# Reading a nanobody interface through its variants

The target is an ABC transporter domain-containing protein, and the binder is a nanobody. Every structure and binding outcome here is predicted by a model, not measured.

Target sequence: MLSVRDLHAGYGESSVLQGLNFDLQKGEVVCLLGANGAGKTTTMAVLSGLVDASSGGVNYDGQDLLAMASHQRVEAGLSLSPEGRKVFPNLTVEENLVLGSFNASARAGRAARLEEVYTLFPRLAERRAQSAGLMSGGEQQMLALGRAIMAKPRLLLLDEPSLGLAPMIVQAVFEAIRKIAATEITIFLVEQNTHAALSVASRGYVMSAGRIVHAGSAAELRQSPEVRDAFIGGKSARTIREARHA

Starting nanobody: EVQLVESGGGLVQPGGSLRLSCAASGFTFSSYDMSWVRQAPGKGLEWIGRIIRNGWANYNPSLKSLVTISRDNSKNTLYLQMNSLRAEDTATYYCARIARGGRPSPRFKYDYWGQGTTVTVSS

This is the structural model for those sequences.
């Protein structure tokens, strides 16, 4: 499905990705774990075409992904659910969902896919005529996931879907991700919340300072001191505790 | 002075194989991604593939079964292996250096080109 080799990227003279290597197989759920500043969001931005790679290679189902414009990647089935909610607050729930299927390849079967989204997320169906701006943060996260599914993805990129959500809502979001995974969509998710990510991923990568420092099955990573060390290296334990108590 | 010099072209029979070489000088070859590109008579440029610094390569999907790109960084040389050649593979073959920081795309930014070597596939 996806192969990433010696991938470098940054902003001006600032190097953020410093030789990434990883793979995704078709139908897998794979997580990329790491602290803030490790390069997770930049990885997602490079894969989605929002940030140019400075060197390296990415193969997506036999094609050179880095040679494709952002809209061509969407047409090829690469869909990003970005960090934050990013809903259109003045549009209804249903209007937000329909906008996810605006690309040519997703227009066919729009009605069936909308029904699938409503089956996956009954709260969205209940509120389909409601303005998205009036929904809670968790409901907006569900809407963002539903909109990404409307694009008819083959590879779904999820950028910190648990960020800023209460523990009960995080649980609901990851249950929804598990349901999406059962439809054989390939999922690559970046997360700081290792427990939640490993509850849905079969395997993962640990990222620190722009590099993959460890990889393994979900079971191995739950037991891994390298997972713990990667988060300590990114932020102080005191800062993390203070953020959780705020 | 950056120089790229292709060699190994010539006449080959259909079904045959040929290996092209590109000798690089005047720069740190191991620091650059490289491409092979060809131009058939009367046609535009056709991208064959791209090889990154560590030797991993991506190919034009229509050519993937016919070609292999490799590099030897210790000899500053880029290679193109072509197999099962057909008359439609008759072209001038170029190696090109991808500018650092340039975005890989169908229109790659190439800052230096070789002179090309001609391959003719004919019985």
């Amino acid at each position: 499905m996806l192969s990433v080799r010696d991938l470098h990227a940054g902003y001006g003279e600032s190097s953020v990705l410093q030789g990434l290597n990883f793979d995704l197989q078709k139908g897998e759920v794979v997580c990329l774990l790491g602290a803030n500043g490790a390069g997770k969001t930049t990885t997602m931005a490079v894969l989605s075409g929002l940030v140019d790679a400075s060197s390296g290679g990415v193969n997506y189902d036999g094609q050179d992904l880095l040679a494709m414009a952002s809209h061509q990647r969407v047409e090829a089935g690469l869909s990003l659910s970005p960090e934050g909610r990013k809903v259109f607050p003045n549009l209804t729930v249903e209007e937000n969902l329909v906008l996810g299927s605006f690309n040519a390849s997703a227009r066919a079967g729009r009605a069936a896919r909308l029904e699938e989204v409503y089956t996956l997320f009954p709260r969205l169906a209940e509120r389909r005529a409601q303005s998205a701006g009036l929904m809670s943060g968790g409901e907006q996260q569900m809407l963002a996931l539903g909109r990404a599914i409307m694009a008819k993805p083959r590879l779904l990129l999820l950028d910190e879907p648990s960020l800023g959500l209460a523990p009960m809502i995080v649980q609901a979001v990851f249950e929804a991700i598990r349901k999406i995974a059962a439809t054989e969509i390939t999922i690559f998710l970046v997360e700081q919340n290792t427990h939640a990510a490993l509850s849905v991923a079969s395997r993962g990568y640990v990222m620190s300072a722009g590099r993959i420092v460890h990889a393994g099955s979900a079971a191995e990573l739950r037991q891994s001191p390298e997972v713990r060390d990667a988060f300590i290296g990114g932020k102080s334990a005191r800062t993390i505790r203070e953020a959780r108590h705020a | 002075e950056v120089q790229l010099v292709e060699s190994g072209g010539g006449l080959v029979q259909p079904g045959g194989s040929l290996r092209l070489s590109c000798a690089a000088s005047g720069f740190t070859f191991s620091s650059y991604d490289m491409s092979w590109v060809r131009q058939a008579p009367g046609k535009g440029l056709e991208w064959i593939g791209r090889i990154i610094r560590n030797g991993w390569a991506n190919y034009n999907p229509s050519l993937k079964s016919l070609v292999t790109i490799s590099r030897d960084n210790s000899k500053n040389t880029l290679y193109l292996q072509m197999n099962s050649l057909r008359a439609e593979d008759t072209a001038t073959y170029y190696c090109a250096r991808i500018a650092r920081g340039g975005r890989p795309s169908p229109r790659f930014k190439y800052d230096y080109w070789g002179q090309g070597t001609t391959v003719t596939v004919s019985s």

Numbering runs sequentially along each chain and follows no antibody scheme.

The starting design lays CDR2 against the target's strands and neighboring loops. Binder R50 forms a salt bridge with target D64 and a hydrogen bond to the backbone of target G56. Binder I52, W56 and N58 cover target R5 and the stretch from G56 to N59, while binder R53 pairs with target D6. In CDR3, R103 pairs with target D52, and F108 rests against target A67.

## Trial 1: Positions 52 and 102

With I to Y at position 52 and G to R at position 102, the nanobody is predicted to perform far worse than the starting design, which remains the baseline. Binder I52 fits against target R5 and G56, while binder G102 grazes target A53. The variant cannot be placed reliably, so crowding by the larger side chains is only a guess.

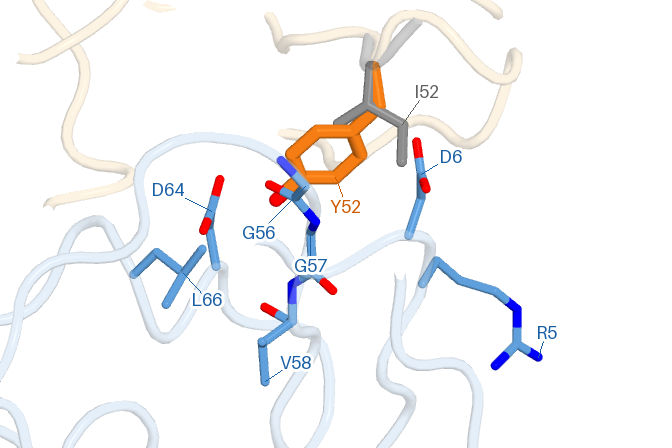
I to Y at position 52, overlaid on the baseline pose near target R5 and G56, with the old side chain gray, the new one orange and target residues blue. The close-ups each come from a single predicted structure, whose polar contacts are dashed; the text counts only contacts that most of the models share.

## Trial 2: Position 107

With R to G at position 107, the modelled association with the target seems to improve. The arginine has no consistent partner, whereas glycine makes a backbone-to-backbone hydrogen bond with target A67, in a helix. Shedding a long, charged side chain may let CDR3 settle closer. This variant becomes the baseline.

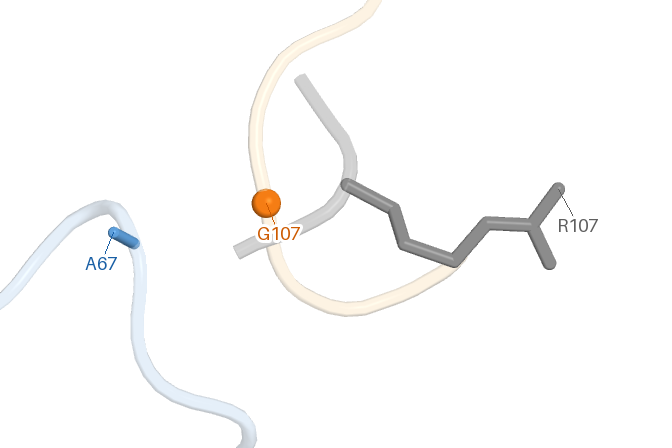
R to G at position 107 beside target A67, with the old binder overlaid on the new pose.

## Trial 3: Positions 101, 104 and 107

For G to L at position 101, P to V at position 104 and G to A at position 107, the computed outcome is roughly flat for binding. Binder L101 gains packing against target A53 and S55, but binder A107 loses the hydrogen bond to target A67, and binder V104 makes no lasting contact. Gains and losses may cancel, and the baseline stays.

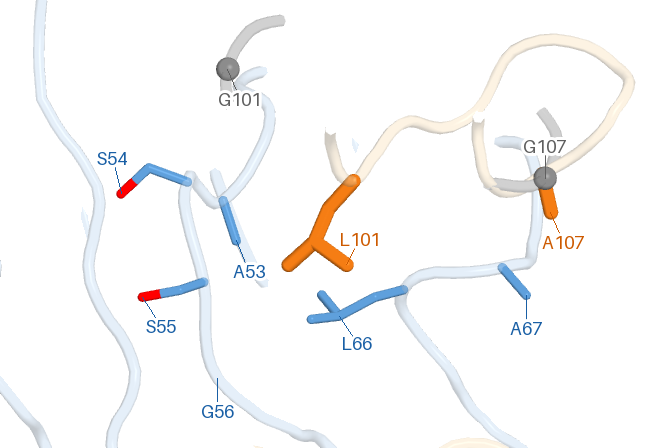
G to L at position 101 and G to A at position 107 near target A53, S55 and A67, with the old binder overlaid on the new pose.

## Trial 4: Positions 102 and 103

The variant with G to P at position 102 and R to F at position 103 is predicted to bind far more tightly than the baseline. Binder R103 has a backbone hydrogen bond with target D52. Its replacement bonds backbone to backbone with target A53 and lies against target A53, S54, S55 and L66.

An aromatic ring plausibly suits this uncharged patch, and the proline, which touches the target only lightly, may stiffen the loop. Neither can take sole credit, and both carry forward.

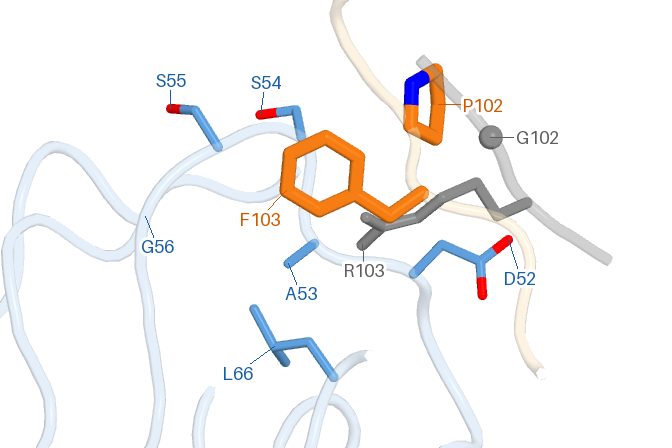
R to F at position 103 and G to P at position 102, with target D52 through G56 and L66.

## Trial 5: Positions 50 and 101

If the binder takes on R to N at position 50 and G to V at position 101, its engagement is expected to be severely impaired. No dependable complex emerges, and neither substitution is kept. Short, neutral asparagine cannot reproduce the salt bridge from binder R50 to target D64, a likely cost, though the valine may contribute.

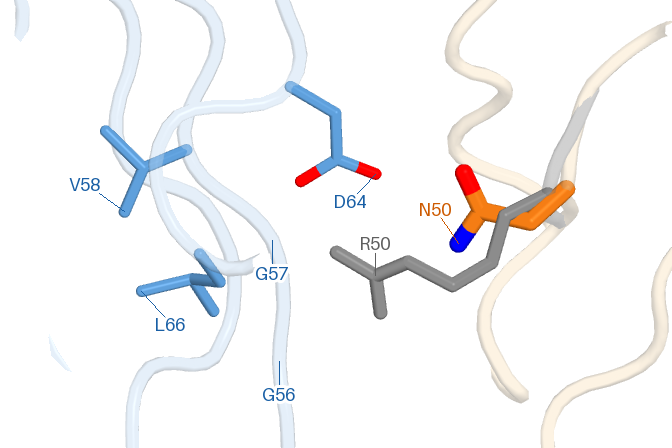
R to N at position 50, overlaid on the baseline pose near target G56 and D64.

## Trial 6: Position 108

Engineered into the baseline, F to K at position 108 greatly loosens predicted binding and is dropped. The phenylalanine sits against target D64, L66 and A67, while the lysine variant has no clear placement. Even with an acidic neighbor available, a flexible positive side chain appears to be a poor replacement for the ring.

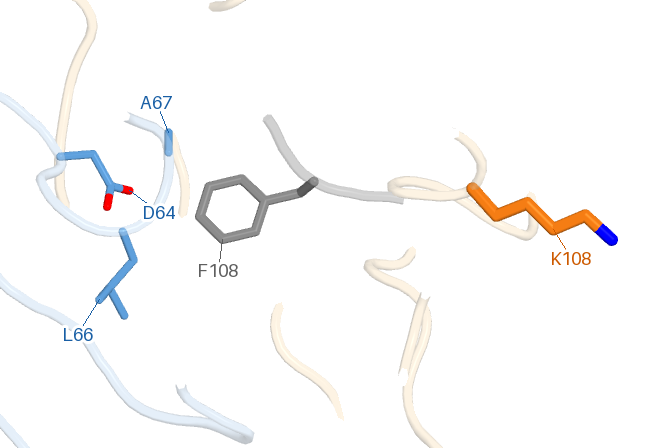
F to K at position 108, overlaid on the baseline pose near target D64, L66 and A67.

## Trial 7: Positions 56 and 108

The form with W to R at position 56 and F to Y at position 108 is predicted to perform far worse than the baseline, which stands. Binder W56 spreads across target R5, G57, V58 and N59. Arginine would give up that broad ring and put a positive charge beside target R5. With the pose uncertain, however, this trial cannot separate the two substitutions.

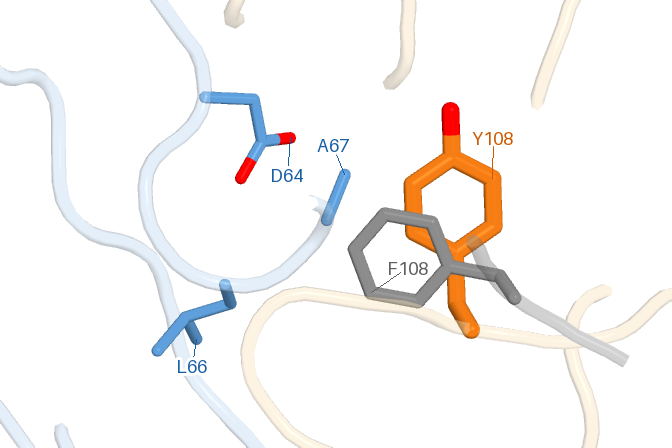
F to Y at position 108, overlaid on the baseline pose near target D64, L66 and A67.

## Trial 8: Positions 53, 105 and 108

With R to K at position 53, S to G at position 105 and F to Y at position 108, the modelled association seems to improve. Binder Y108 keeps the ring's packing and adds a hydrogen bond to target D64. Binder K53 gives up the salt bridge to target D6, and binder position 105 stays peripheral.

All three enter the baseline. The tyrosine hydroxyl is a plausible, unisolated source of the gain, and its acceptance here points to the loss of binder W56 as the problem in trial 7.

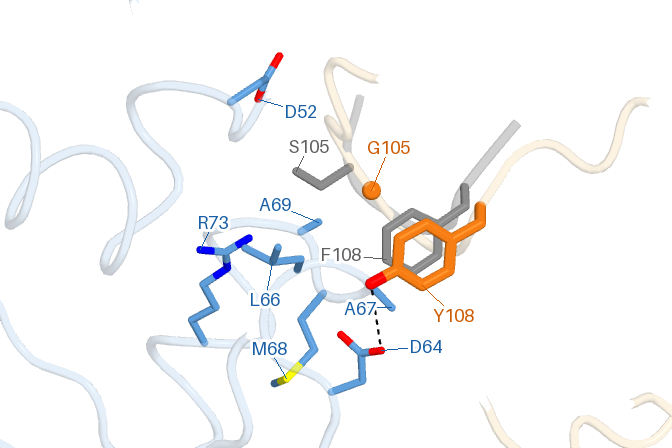
F to Y at position 108 and S to G at position 105, with target D64, L66 and A67.

## Trial 9: Positions 50, 56 and 58

For R to Y at position 50, W to F at position 56 and N to I at position 58, the computed outcome is strongly negative for binding. The baseline holds, and the variant yields no trustworthy pose. It probably sacrifices the salt bridge to target D64, some aromatic surface, and the hydrogen bonds from binder N58 to target V58 and N59.

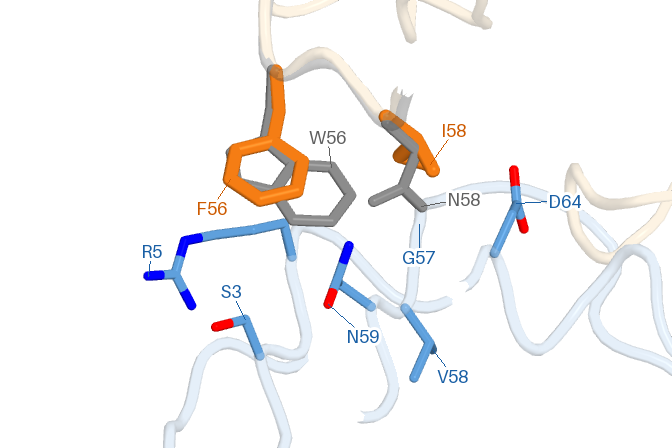
W to F at position 56 and N to I at position 58, overlaid on the baseline pose near target R5, V58 and N59.

## Trial 10: Positions 58, 102 and 103

The variant with N to F at position 58, P to F at position 102 and F to R at position 103 is predicted to bind far less tightly than the baseline and is set aside. Its placement is unresolved. Losing the amide of binder N58 could be responsible, as could replacing the pair from trial 4.

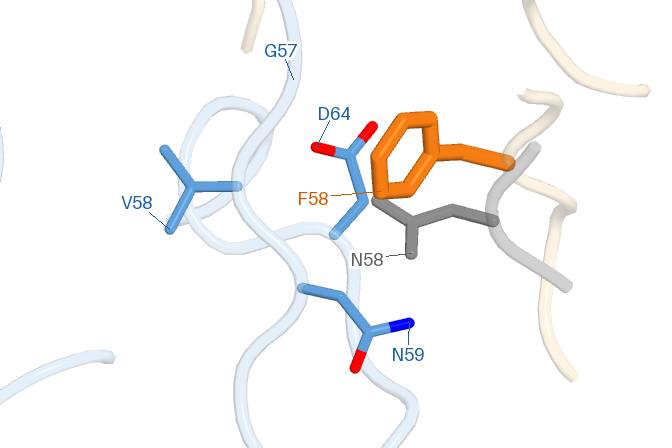
N to F at position 58, with target V58, N59 and D64.

## Trial 11: Positions 101 and 107

If the binder takes on G to E at position 101 and G to A at position 107, its engagement is expected to suffer badly. The baseline's glycines, which both stay, make backbone hydrogen bonds with target S54 and A67, respectively. The variant has no reliable pose. Since the alanine is tolerated in trial 3, suspicion leans toward glutamate, perhaps repelled by target D52, although the surrounding loop has since changed.

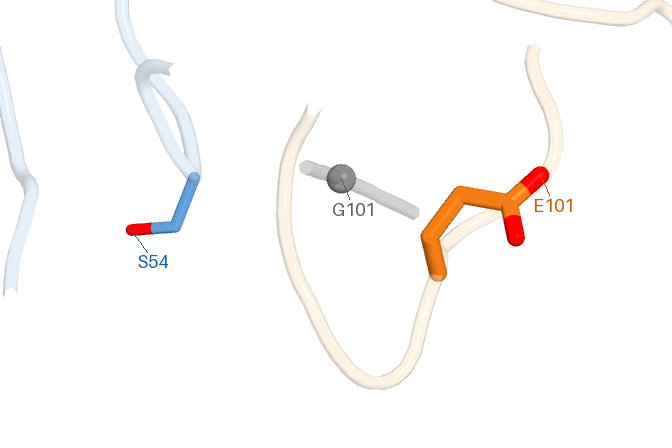
G to E at position 101, overlaid on the baseline pose beside target S54.

## Trial 12: Positions 52 and 104

Engineered into the baseline, I to S at position 52 and P to H at position 104 sharply loosen predicted binding, and neither is kept. Serine may be too small to replace isoleucine against target G56, and losing the proline may relax CDR3. Without a credible complex, both ideas remain untested.

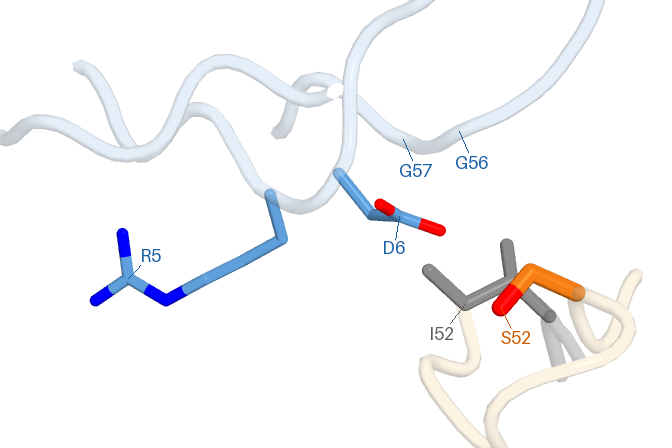
I to S at position 52, with target R5 and G56.

## Trial 13: Positions 58, 103 and 106

The form with N to E at position 58, F to L at position 103 and P to A at position 106 is predicted to perform far worse, leaving the baseline unchanged. Its geometry is uncertain, but glutamate would bring a negative charge near target D64, and leucine may cover target S54 and S55 less well. Binder P106 only skims the target, so any role it has may lie in loop shape.

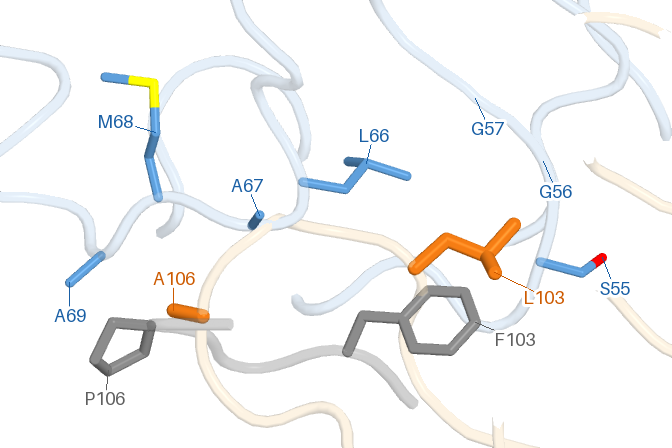
F to L at position 103 and P to A at position 106, overlaid on the baseline pose near target S55, L66 and A67.

## Trial 14: Positions 50, 58 and 101

With R to S at position 50, N to D at position 58 and G to K at position 101, the modelled association seems to deteriorate steeply, so the baseline stays. No convincing pose is found. Charge offers one explanation: target D64 would lose its positive partner and gain a negative neighbor.

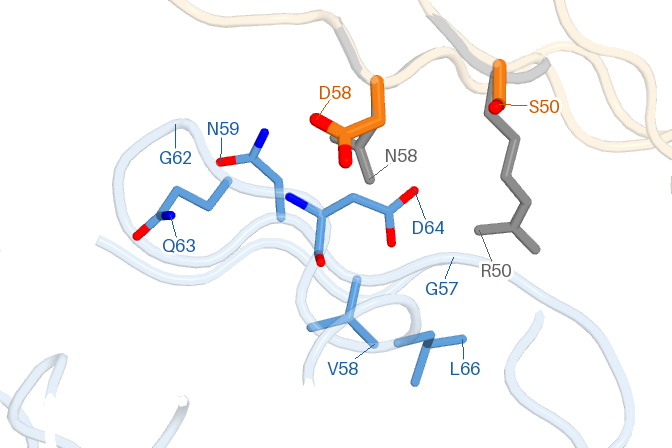
N to D at position 58 and R to S at position 50, overlaid on the baseline pose near target N59 and D64.

## Trial 15: Positions 106 and 108

For P to F at position 106 and Y to I at position 108, the computed outcome is strongly negative for binding, and both are dropped. Binder I108 loses the hydrogen bond to target D64 and most of the ring's packing, while binder F106 merely brushes target A67. Between them, binder G107 loses its bond to target A67, suggesting that the whole segment shifts.

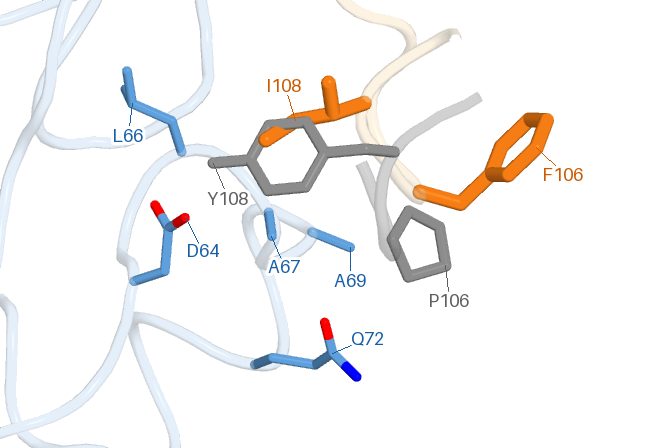
Y to I at position 108 and P to F at position 106, with target D64, L66 and A67.

## What this target wants

The best design overall comes from trial 8 and is predicted to bind far better than the start, with a confidently modelled interface. It carries K53, P102, F103, G105, G107 and Y108.

Final nanobody: EVQLVESGGGLVQPGGSLRLSCAASGFTFSSYDMSWVRQAPGKGLEWIGRIIKNGWANYNPSLKSLVTISRDNSKNTLYLQMNSLRAEDTATYYCARIARGPFPGPGYKYDYWGQGTTVTVSS

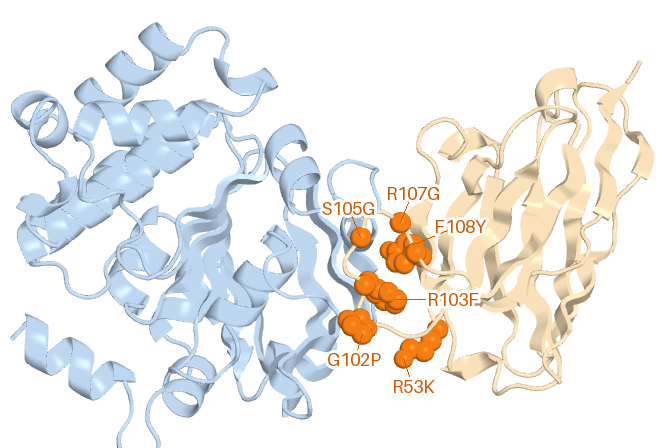
The whole final complex, with the target pale blue, the binder pale orange and side chains that differ from the start as orange spheres.

In the binder's CDR2, the predictions favor a long, positive R50 for target D64, a medium-sized hydrophobic I52 against target G56, a broad aromatic W56 across the strands, and a neutral amide at position 58 for target V58 and N59. These preferences are inferred from combined substitutions.

In CDR3, they favor P102 with an aromatic F103 along the target's D52 to S55 loop, and a ring at position 108, with tyrosine also bonding to target D64. Binder G101 and G107 supply backbone hydrogen bonds, although an earlier version of the loop tolerates leucine and alanine there.

The predictions argue against removing the ring at binder position 108 or keeping arginine at 107. More tentatively, they disfavor replacing those CDR2 anchors or putting acidic side chains at binder positions 58 and 101.